Target, a glutaredoxin domain-containing protein from a flowering plant: MDRVMKMASERGVVIFTLNSCCMCHTVTRLFTDLGVNALVHELDHDPKGKEMEKALLKLLGKGPPVPAVFIGGKLVGGTNKVMSLHLGGELVPMIRNAGALWL

Starting design, an 85-residue minibinder: SRRRKKEILQIIYRLVVPRIRRKAKQMSPRAFRKFLEMFVADLRFMGLHHIANRLEQLLKENRGKSPEELAEIFIKTFKEAIMEQ

A model of the two together, with the target as the first chain:
């Protein structure tokens, strides 16, 4: 838990991923297309990756532990939440308020 | 809502197709099939049950295909299922 929260605060947008996760790439591409230089943390390359997966599952409550998106150090959610916010016009303002968007 | 689900699926489709094609060229047949199964599970967790069921059935029906053949059938079926929404 502490490691997840510490890493989630390292940049305006932080995305926890697994290499095998197709939706992780999809969400990362969305942020790239929005002009966001997100910090992508690959859990399968972290010695504590399994512990962090369990922590992310607890934080998300339900569904897969990745992708898990943090904006401004606060959990936004996984794929469904991020896409829903984007379609509702709420995602870009969140990114801007966290200082992670150039314009 | 059904309109919102369709819009989300259209975004996912556009973003994921290049990755599916790349993985089909890189992975063994067994590994690639598992990659697609995980994608289907992700769709199901998002509440997209109709498409997940359709794609799961496709994977069962095409067990003998090479990764690249399976990828193209998967992509085509995914697009068709979105258009049926």
């Amino acid at each position: 838990m502490d490691r997840v929260m510490k890493m989630a605060s390292e940049r305006g947008v932080v995305i926890f991923t697994l290499n095998s996760c197709c939706m992780c790439h999809t969400v990362t591409r969305l942020f790239t297309d929005l002009g966001v230089n997100a910090l992508v943390h690959e859990l399968d390359h972290d010695p504590k990756g399994k512990e962090m997966e369990k922590a992310l599952l607890k934080l998300l409550g339900k569904g897969p532990p990745v992708p898990a998106v943090f904006i401004g150090g606060k959990l936004v959610g996984g794929t469904n939440k991020v896409m829903s916010l984007h379609l509702g016009g709420e995602l870009v303002p969140m990114i801007r308020n966290a200082g992670a968007l150039w314009l | 809502s059904r309109r919102r689900k369709k819009e989300i699926l259209q975004i996912i489709y556009r973003l994921v197709v290049p990755r599916i094609r790349r993985k089909a060229k890189q992975m063994s047949p067994r590994a690639f099939r598992k990659f697609l199964e995980m994608f289907v599970a992700d769709l199901r967790f998002m509440g997209l049950h109709h498409i997940a069921n359709r794609l799961e059935q496709l994977l069962k029906e095409n067990r003998g295909k090479s990764p690249e053949e399976l990828a193209e059938i998967f992509i085509k079926t995914f697009k068709e299922a979105i258009m049926e929404q």

The site centres on target Cys22 and Met23. The binder's first helix runs from target Leu87 and Met83, past Leu30 and Thr26, to His25 and Asn19. Its second helix covers target Cys22 and Met23 and reaches Gly63, Pro64, Thr79 and Asn80. All structures here are predicted, and every outcome is a computational model's judgment of them, with nothing measured. Each trial is compared with the working design, meaning the best one so far.

## Trial 1: R19F

R19F is far superior to the start by the score and is carried forward. In the binder's first helix, Arg19 hydrogen-bonds to the backbone of target Asn19 and rests against His25. Phe19 gives up that bond, keeps target His25 and adds Cys22, so a nonpolar ring seems to suit this patch. A salt bridge also appears between binder Arg14 and target Asp33 and may contribute.

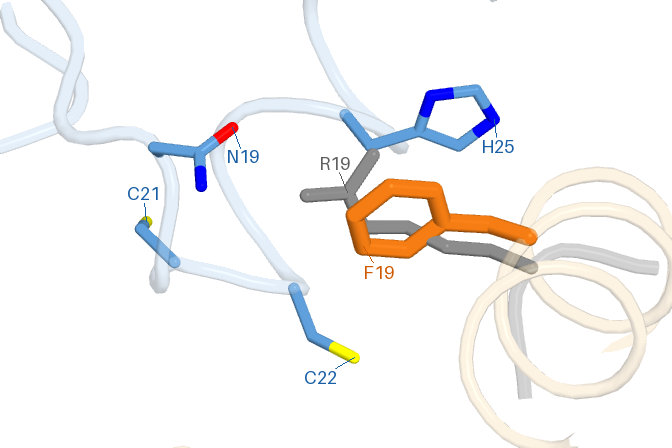
R19F beside target Asn19, Cys21, Cys22 and His25, with the old side chain gray, the new one orange and target residues blue. These views use one predicted model apiece and draw its polar contacts as dashes; the description keeps to bonds found in a majority of the models.

## Trial 2: I8Q+I51A

Together, I8Q+I51A give a superior score, and both stay. Binder Ile8, in the first helix, touches target Met83 and Leu87, while Gln8 keeps only Met83. Binder Ile12 also loses target Thr26. Position 51, in the binder's third helix, has no steady target contact before or after. These contacts don't explain the gain, and neither mutation can be credited alone.

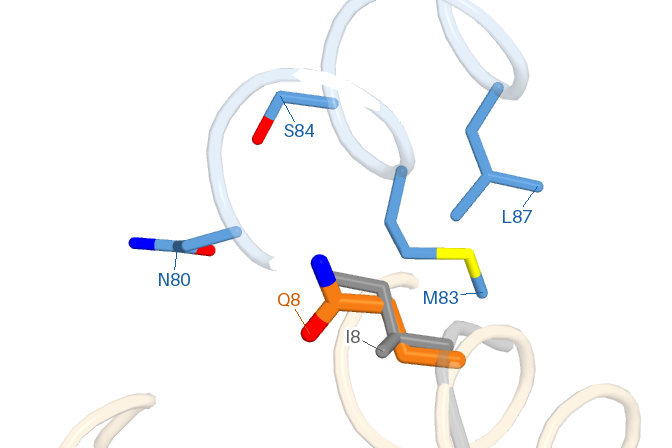
I8Q with target Asn80, Met83, Ser84 and Leu87.

## Trial 3: D42F

By the score, D42F is far inferior, so the working design keeps Asp42. This second-helix aspartate lies against target Met23. With phenylalanine there, the model finds no reliable pose, which leaves the new contacts unknown. The ring may simply be too large for the space, but that is a guess.

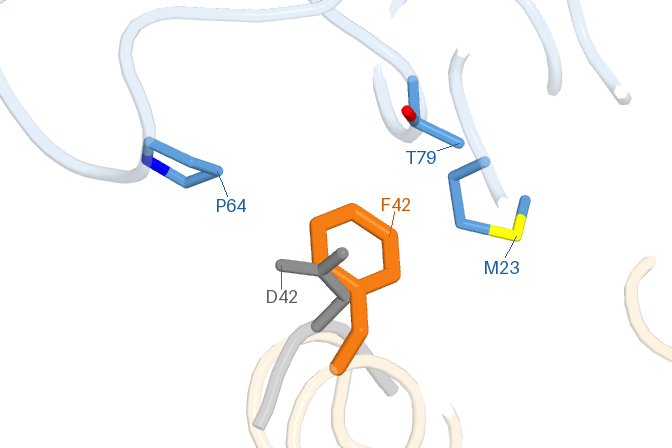
D42F with target Met23, Pro64 and Thr79.

## Trial 4: R33M

R33M scores as superior and joins the working design. Neither arginine nor methionine at this spot in the binder's second helix makes a lasting contact with the target. Removing a positive charge could affect the binder's own helices or its overall electrostatics, but the interface shows no direct cause.

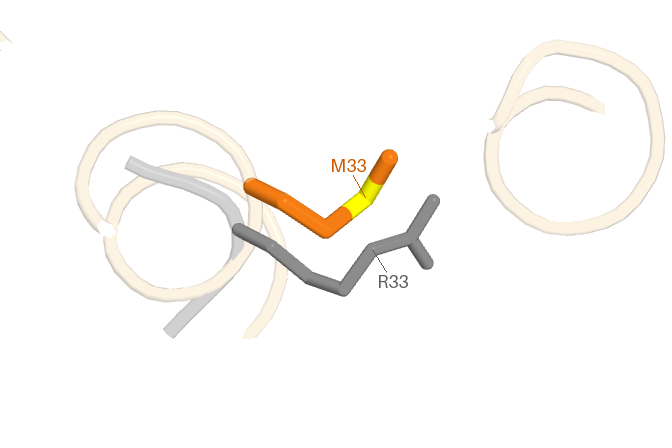
R33M, with no target residue near enough to be drawn.

## Trial 5: L43V

L43V is inferior by the score and is dropped. Binder Leu43, in the second helix, sits against target Met23, which the shorter valine only grazes. Binder Met46 loses its contact with the same methionine. The likely cost is poorer burial of target Met23, and valine's lower preference for helices may add to it.

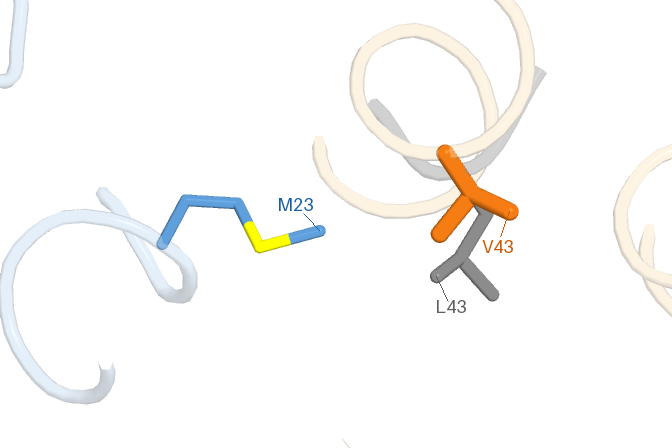
L43V next to target Met23.

## Trial 6: E7Q

The score rates E7Q superior, and the mutation is kept. In the binder's first helix, Glu7 and Gln7 both lean on target Leu87. The two are nearly the same size, so the main difference is the lost negative charge. A neutral amide is plausibly easier to hold beside a leucine, though the contacts themselves are unchanged.

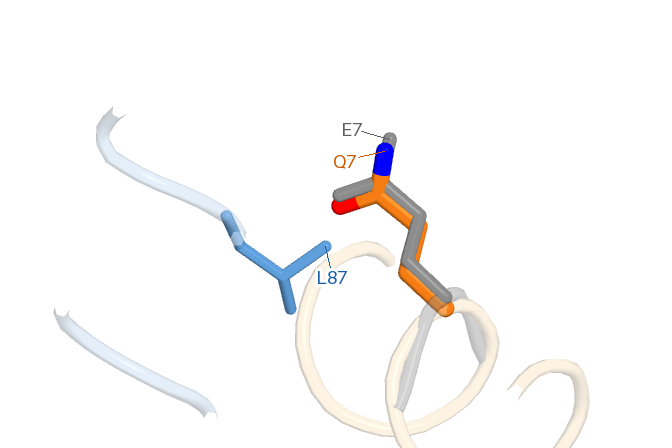
E7Q next to target Leu87.

## Trial 7: Q7K+I12L

The pair Q7K+I12L comes out far inferior by the score, and neither is retained. Both are in the binder's first helix. Lys7 touches target Leu87 as Gln7 does, while Leu12 keeps Ile12's contact with target Met23 and also reaches Thr26 and Met83. Binder Arg4 gains a hydrogen bond to the backbone of target Ser84, but binder Gln8 loses target Met83 and binder Phe35 loses target Ser20. The new charge or a shift in packing could be responsible, and this trial can't separate them.

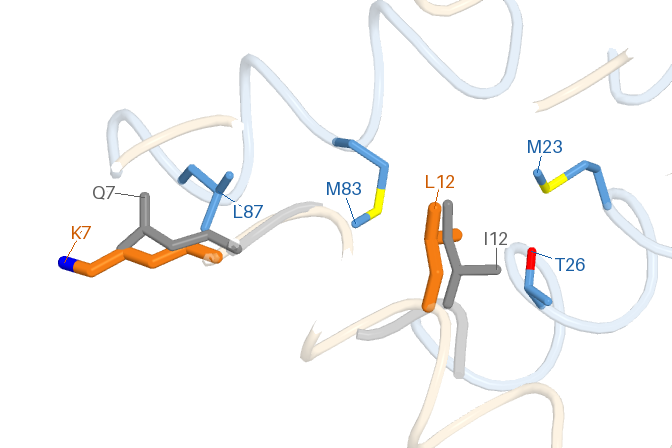
Q7K+I12L with target Met23, Thr26, Met83 and Leu87.

## Trial 8: F35M

With F35M the score is superior, and this variant becomes the working design. Met35, in the binder's second helix, meets target Ser20 and Cys22 just as Phe35 does. The changes are elsewhere: binder Phe19 gains target Ser20 and Cys21, while binder Met46 loses target Met23. One reading is that removing a rigid ring lets Phe19 settle closer to the target loop.

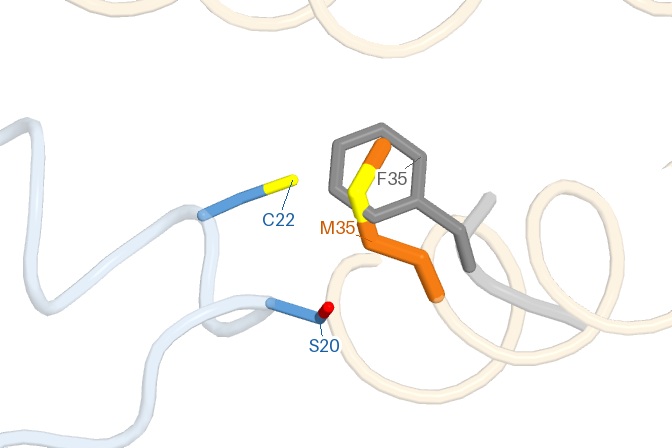
F35M with target Ser20 and Cys22.

## Trial 9: M35I

M35I leaves the score about level, so Met35 stays. Binder Ile35 keeps target Ser20 but no longer reaches Cys22, and binder Phe19 slips off target Ser20. Since isoleucine does about as well as methionine, the advantage over phenylalanine probably lies in having a smaller nonpolar side chain, with no special need for sulfur.

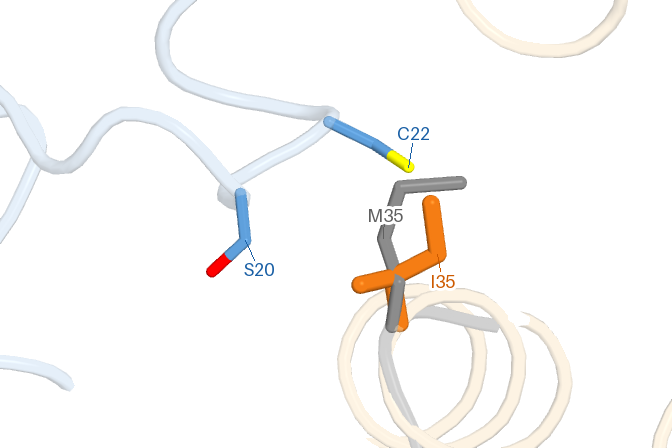
M35I with target Ser20 and Cys22.

## Trial 10: R4H

R4H makes no real difference to the score and is not adopted. Near the start of the binder's first helix, both Arg4 and His4 rest on target Leu87. This edge contact apparently needs neither arginine's length nor its full positive charge.

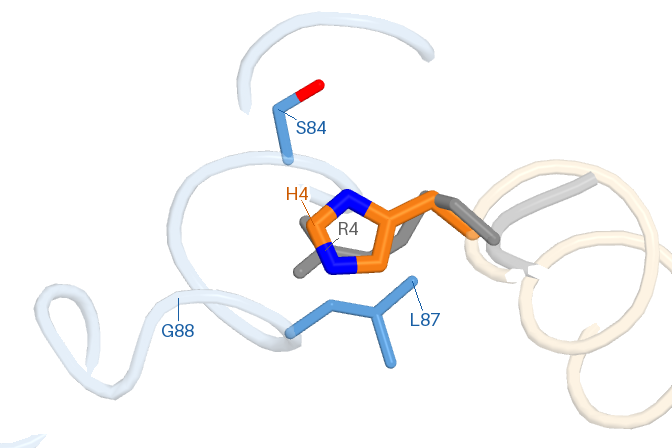
R4H with target Ser84, Leu87 and Gly88.

## Trial 11: F39Y

F39Y is far inferior by the score, and Phe39 remains. Either ring, projecting from the binder's second helix, contacts target Cys22 and Met23. With tyrosine, however, the first helix loses ground: binder Gln8, Ile12 and Val16 part from target Met83, Met23 and Cys22, respectively. A buried hydroxyl needs both room and a hydrogen-bond partner, and this one may be disturbing the packing around it.

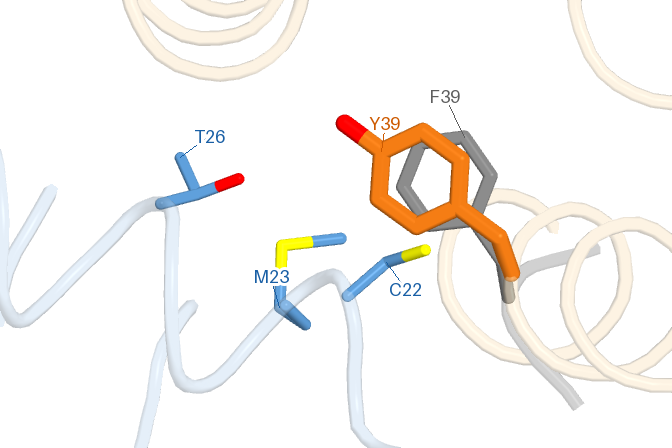
F39Y with target Cys22, Met23 and Thr26.

## Trial 12: L43F

L43F roughly ties with the working design, which keeps Leu43. Binder Phe43 covers target Met23 as leucine does, while binder Phe19 loses target Ser20. Set beside L43V, this suggests that the position needs enough reach to meet the methionine, and that further bulk is tolerated without reward.

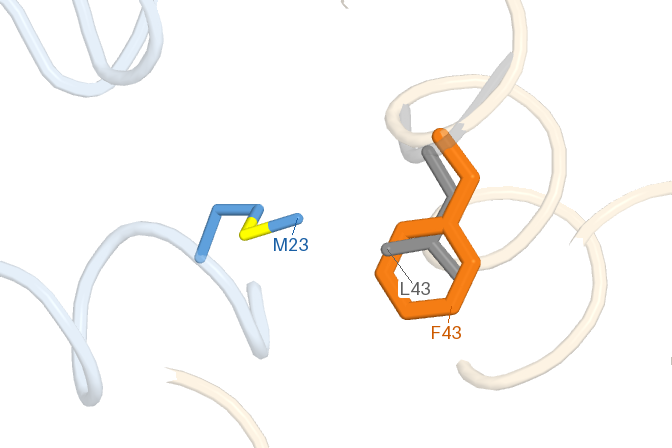
L43F next to target Met23.

## Trial 13: I11Y+R14K

The score puts I11Y+R14K down as inferior, and both first-helix mutations are discarded. Binder Ile11 contacts target Met83 and Leu87, whereas Tyr11 contacts target Leu30, Met83 and His86. Binder Arg14's salt bridge to target Asp33 disappears with Lys14, despite the conserved charge.

Elsewhere, target Leu87 passes from binder Gln7 to Gln8, the backbone of binder Leu15 gains a hydrogen bond to target His25, and binder Phe19 loses target Ser20. The missing salt bridge and the bulky tyrosine are both plausible causes, and neither is tested alone.

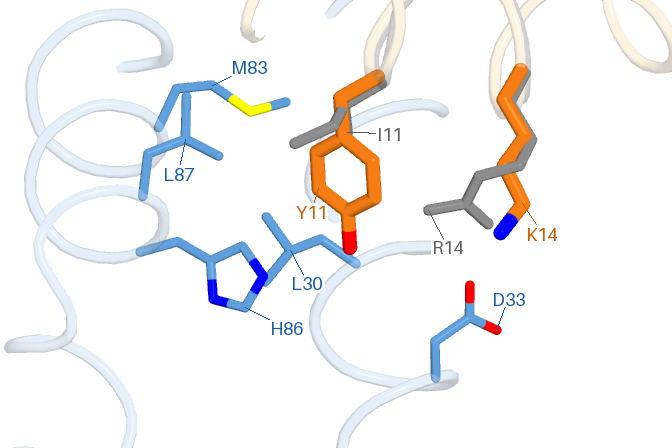
I11Y+R14K with target Leu30, Asp33, Met83, His86 and Leu87.

## Trial 14: R22E

After R22E the score is essentially unchanged, and the mutation is left out. Binder Arg22, in the first helix, only brushes target His25, and Glu22 has no steady partner on the target. Binder Phe19 again loses target Ser20. Tolerance of a charge reversal suggests that binder position 22 contributes little to the interface.

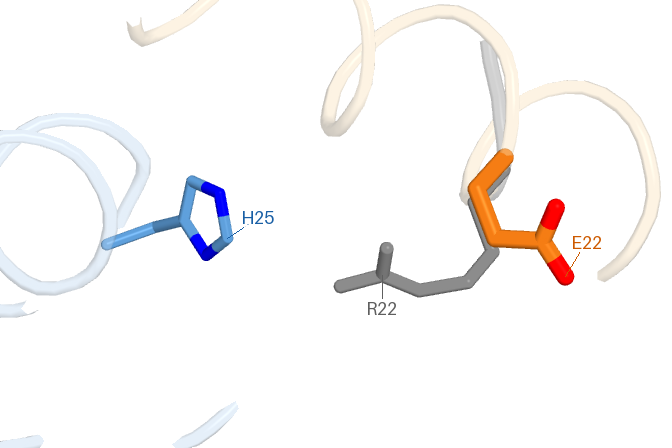
R22E near target His25.

## Trial 15: F39V

F39V gives an inferior score and is set aside. Binder Val39 keeps target Cys22 but loses the contact that Phe39 makes with target Met23. Binder Ile12 also loses target Thr26, and binder Phe19 and Met35 both lose target Ser20. Valine probably underfills the space. Its penalty is smaller than tyrosine's, so a gap here may be easier to bear than an added hydroxyl.

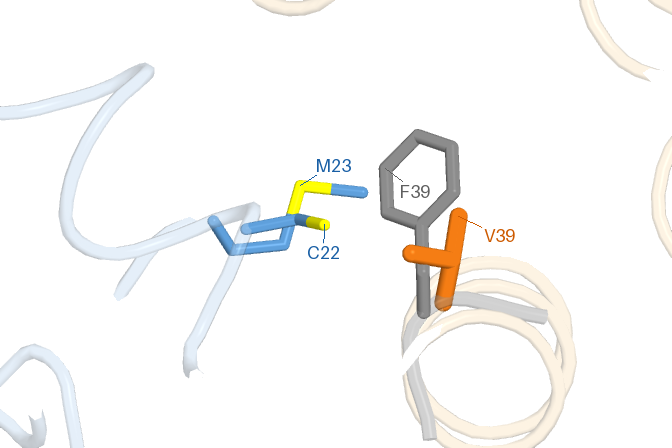
F39V with target Cys22 and Met23.

## Trial 16: L48Q+L58M

L48Q+L58M scores on a par with the working design, and neither mutation is taken up. Binder position 48 is in a loop and position 58 is in the third helix. Neither holds a target contact before or after, which fits the flat result, although opposing effects could be cancelling.

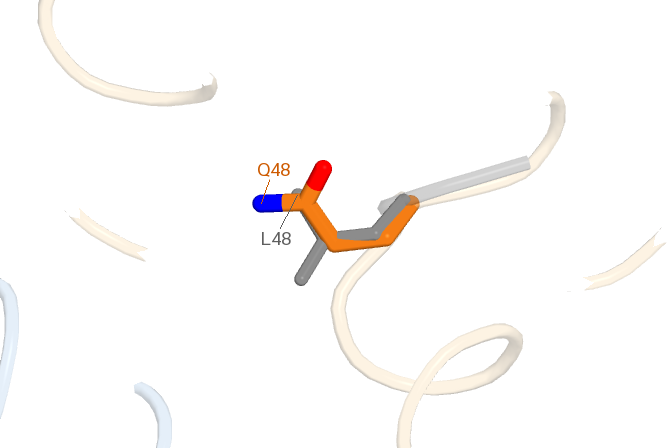
L48Q, with no target residue near enough to be drawn.

## Trial 17: L15I

The score is about the same with L15I, so Leu15 is retained. This first-helix leucine spans target Thr26, Arg29 and Leu30. Isoleucine keeps the first two and lets go of Leu30, and binder Phe19 loses target Ser20. That Ser20 contact vanishes in several neutral trials, so it seems to matter little by itself.

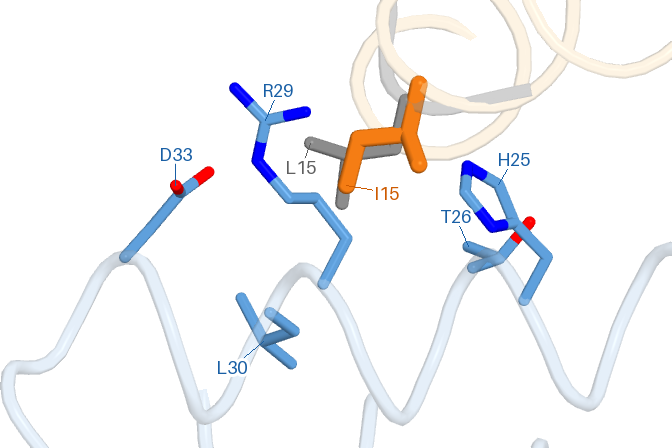
L15I with target His25, Thr26, Arg29, Leu30 and Asp33.

## The resulting design

The best design overall comes from trial 8, carries E7Q+I8Q+R19F+R33M+F35M+I51A, and is far superior to the start by the score. Its interface is predicted with confidence.

Final sequence: SRRRKKQQLQIIYRLVVPFIRRKAKQMSPRAFMKMLEMFVADLRFMGLHHAANRLEQLLKENRGKSPEELAEIFIKTFKEAIMEQ

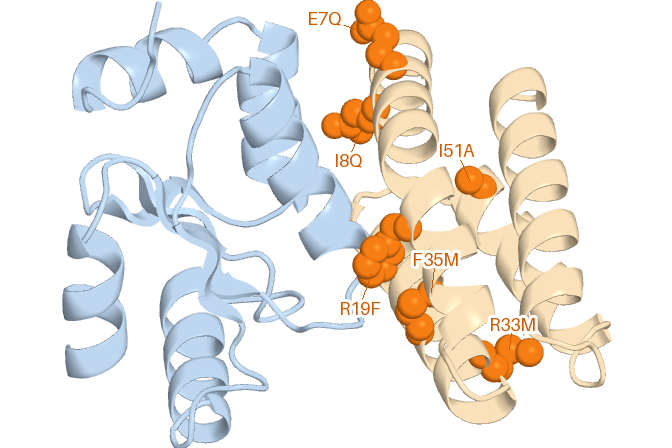
The whole final complex, with the target pale blue, the binder pale orange and side chains that differ from the start as orange spheres.

## What this target wants

The predictions favor a closely fitted, mostly nonpolar cover over target Cys22 and Met23. On the binder, that means phenylalanine at 19, the source of the largest gain, and phenylalanine at 39. Methionine or isoleucine suits 35, and leucine or phenylalanine suits 43. Binder Ile12, Val16 and Asp42 complete the cover.

Around target Met83 and Leu87, the favored binder has neutral Gln7 alongside Gln8 and Ile11. Leucine or isoleucine at binder position 15 serves for target Thr26 and Arg29. The final model also has a salt bridge from binder Arg14 to target Asp33 and a hydrogen bond from binder Lys23 to target Asn19. Binder Phe45 lies on the target loop from Lys62 to Pro64, and binder Met46 on target Thr79 and Asn80. None of these last four binder residues is tested on its own.

The predictions argue against tyrosine at binder position 39, valine at 39 or 43, and phenylalanine at 42, as well as the pairs Q7K+I12L and I11Y+R14K. Near target Met23, they favor side chains long enough to reach it, and even one added hydroxyl can sharply weaken predicted binding.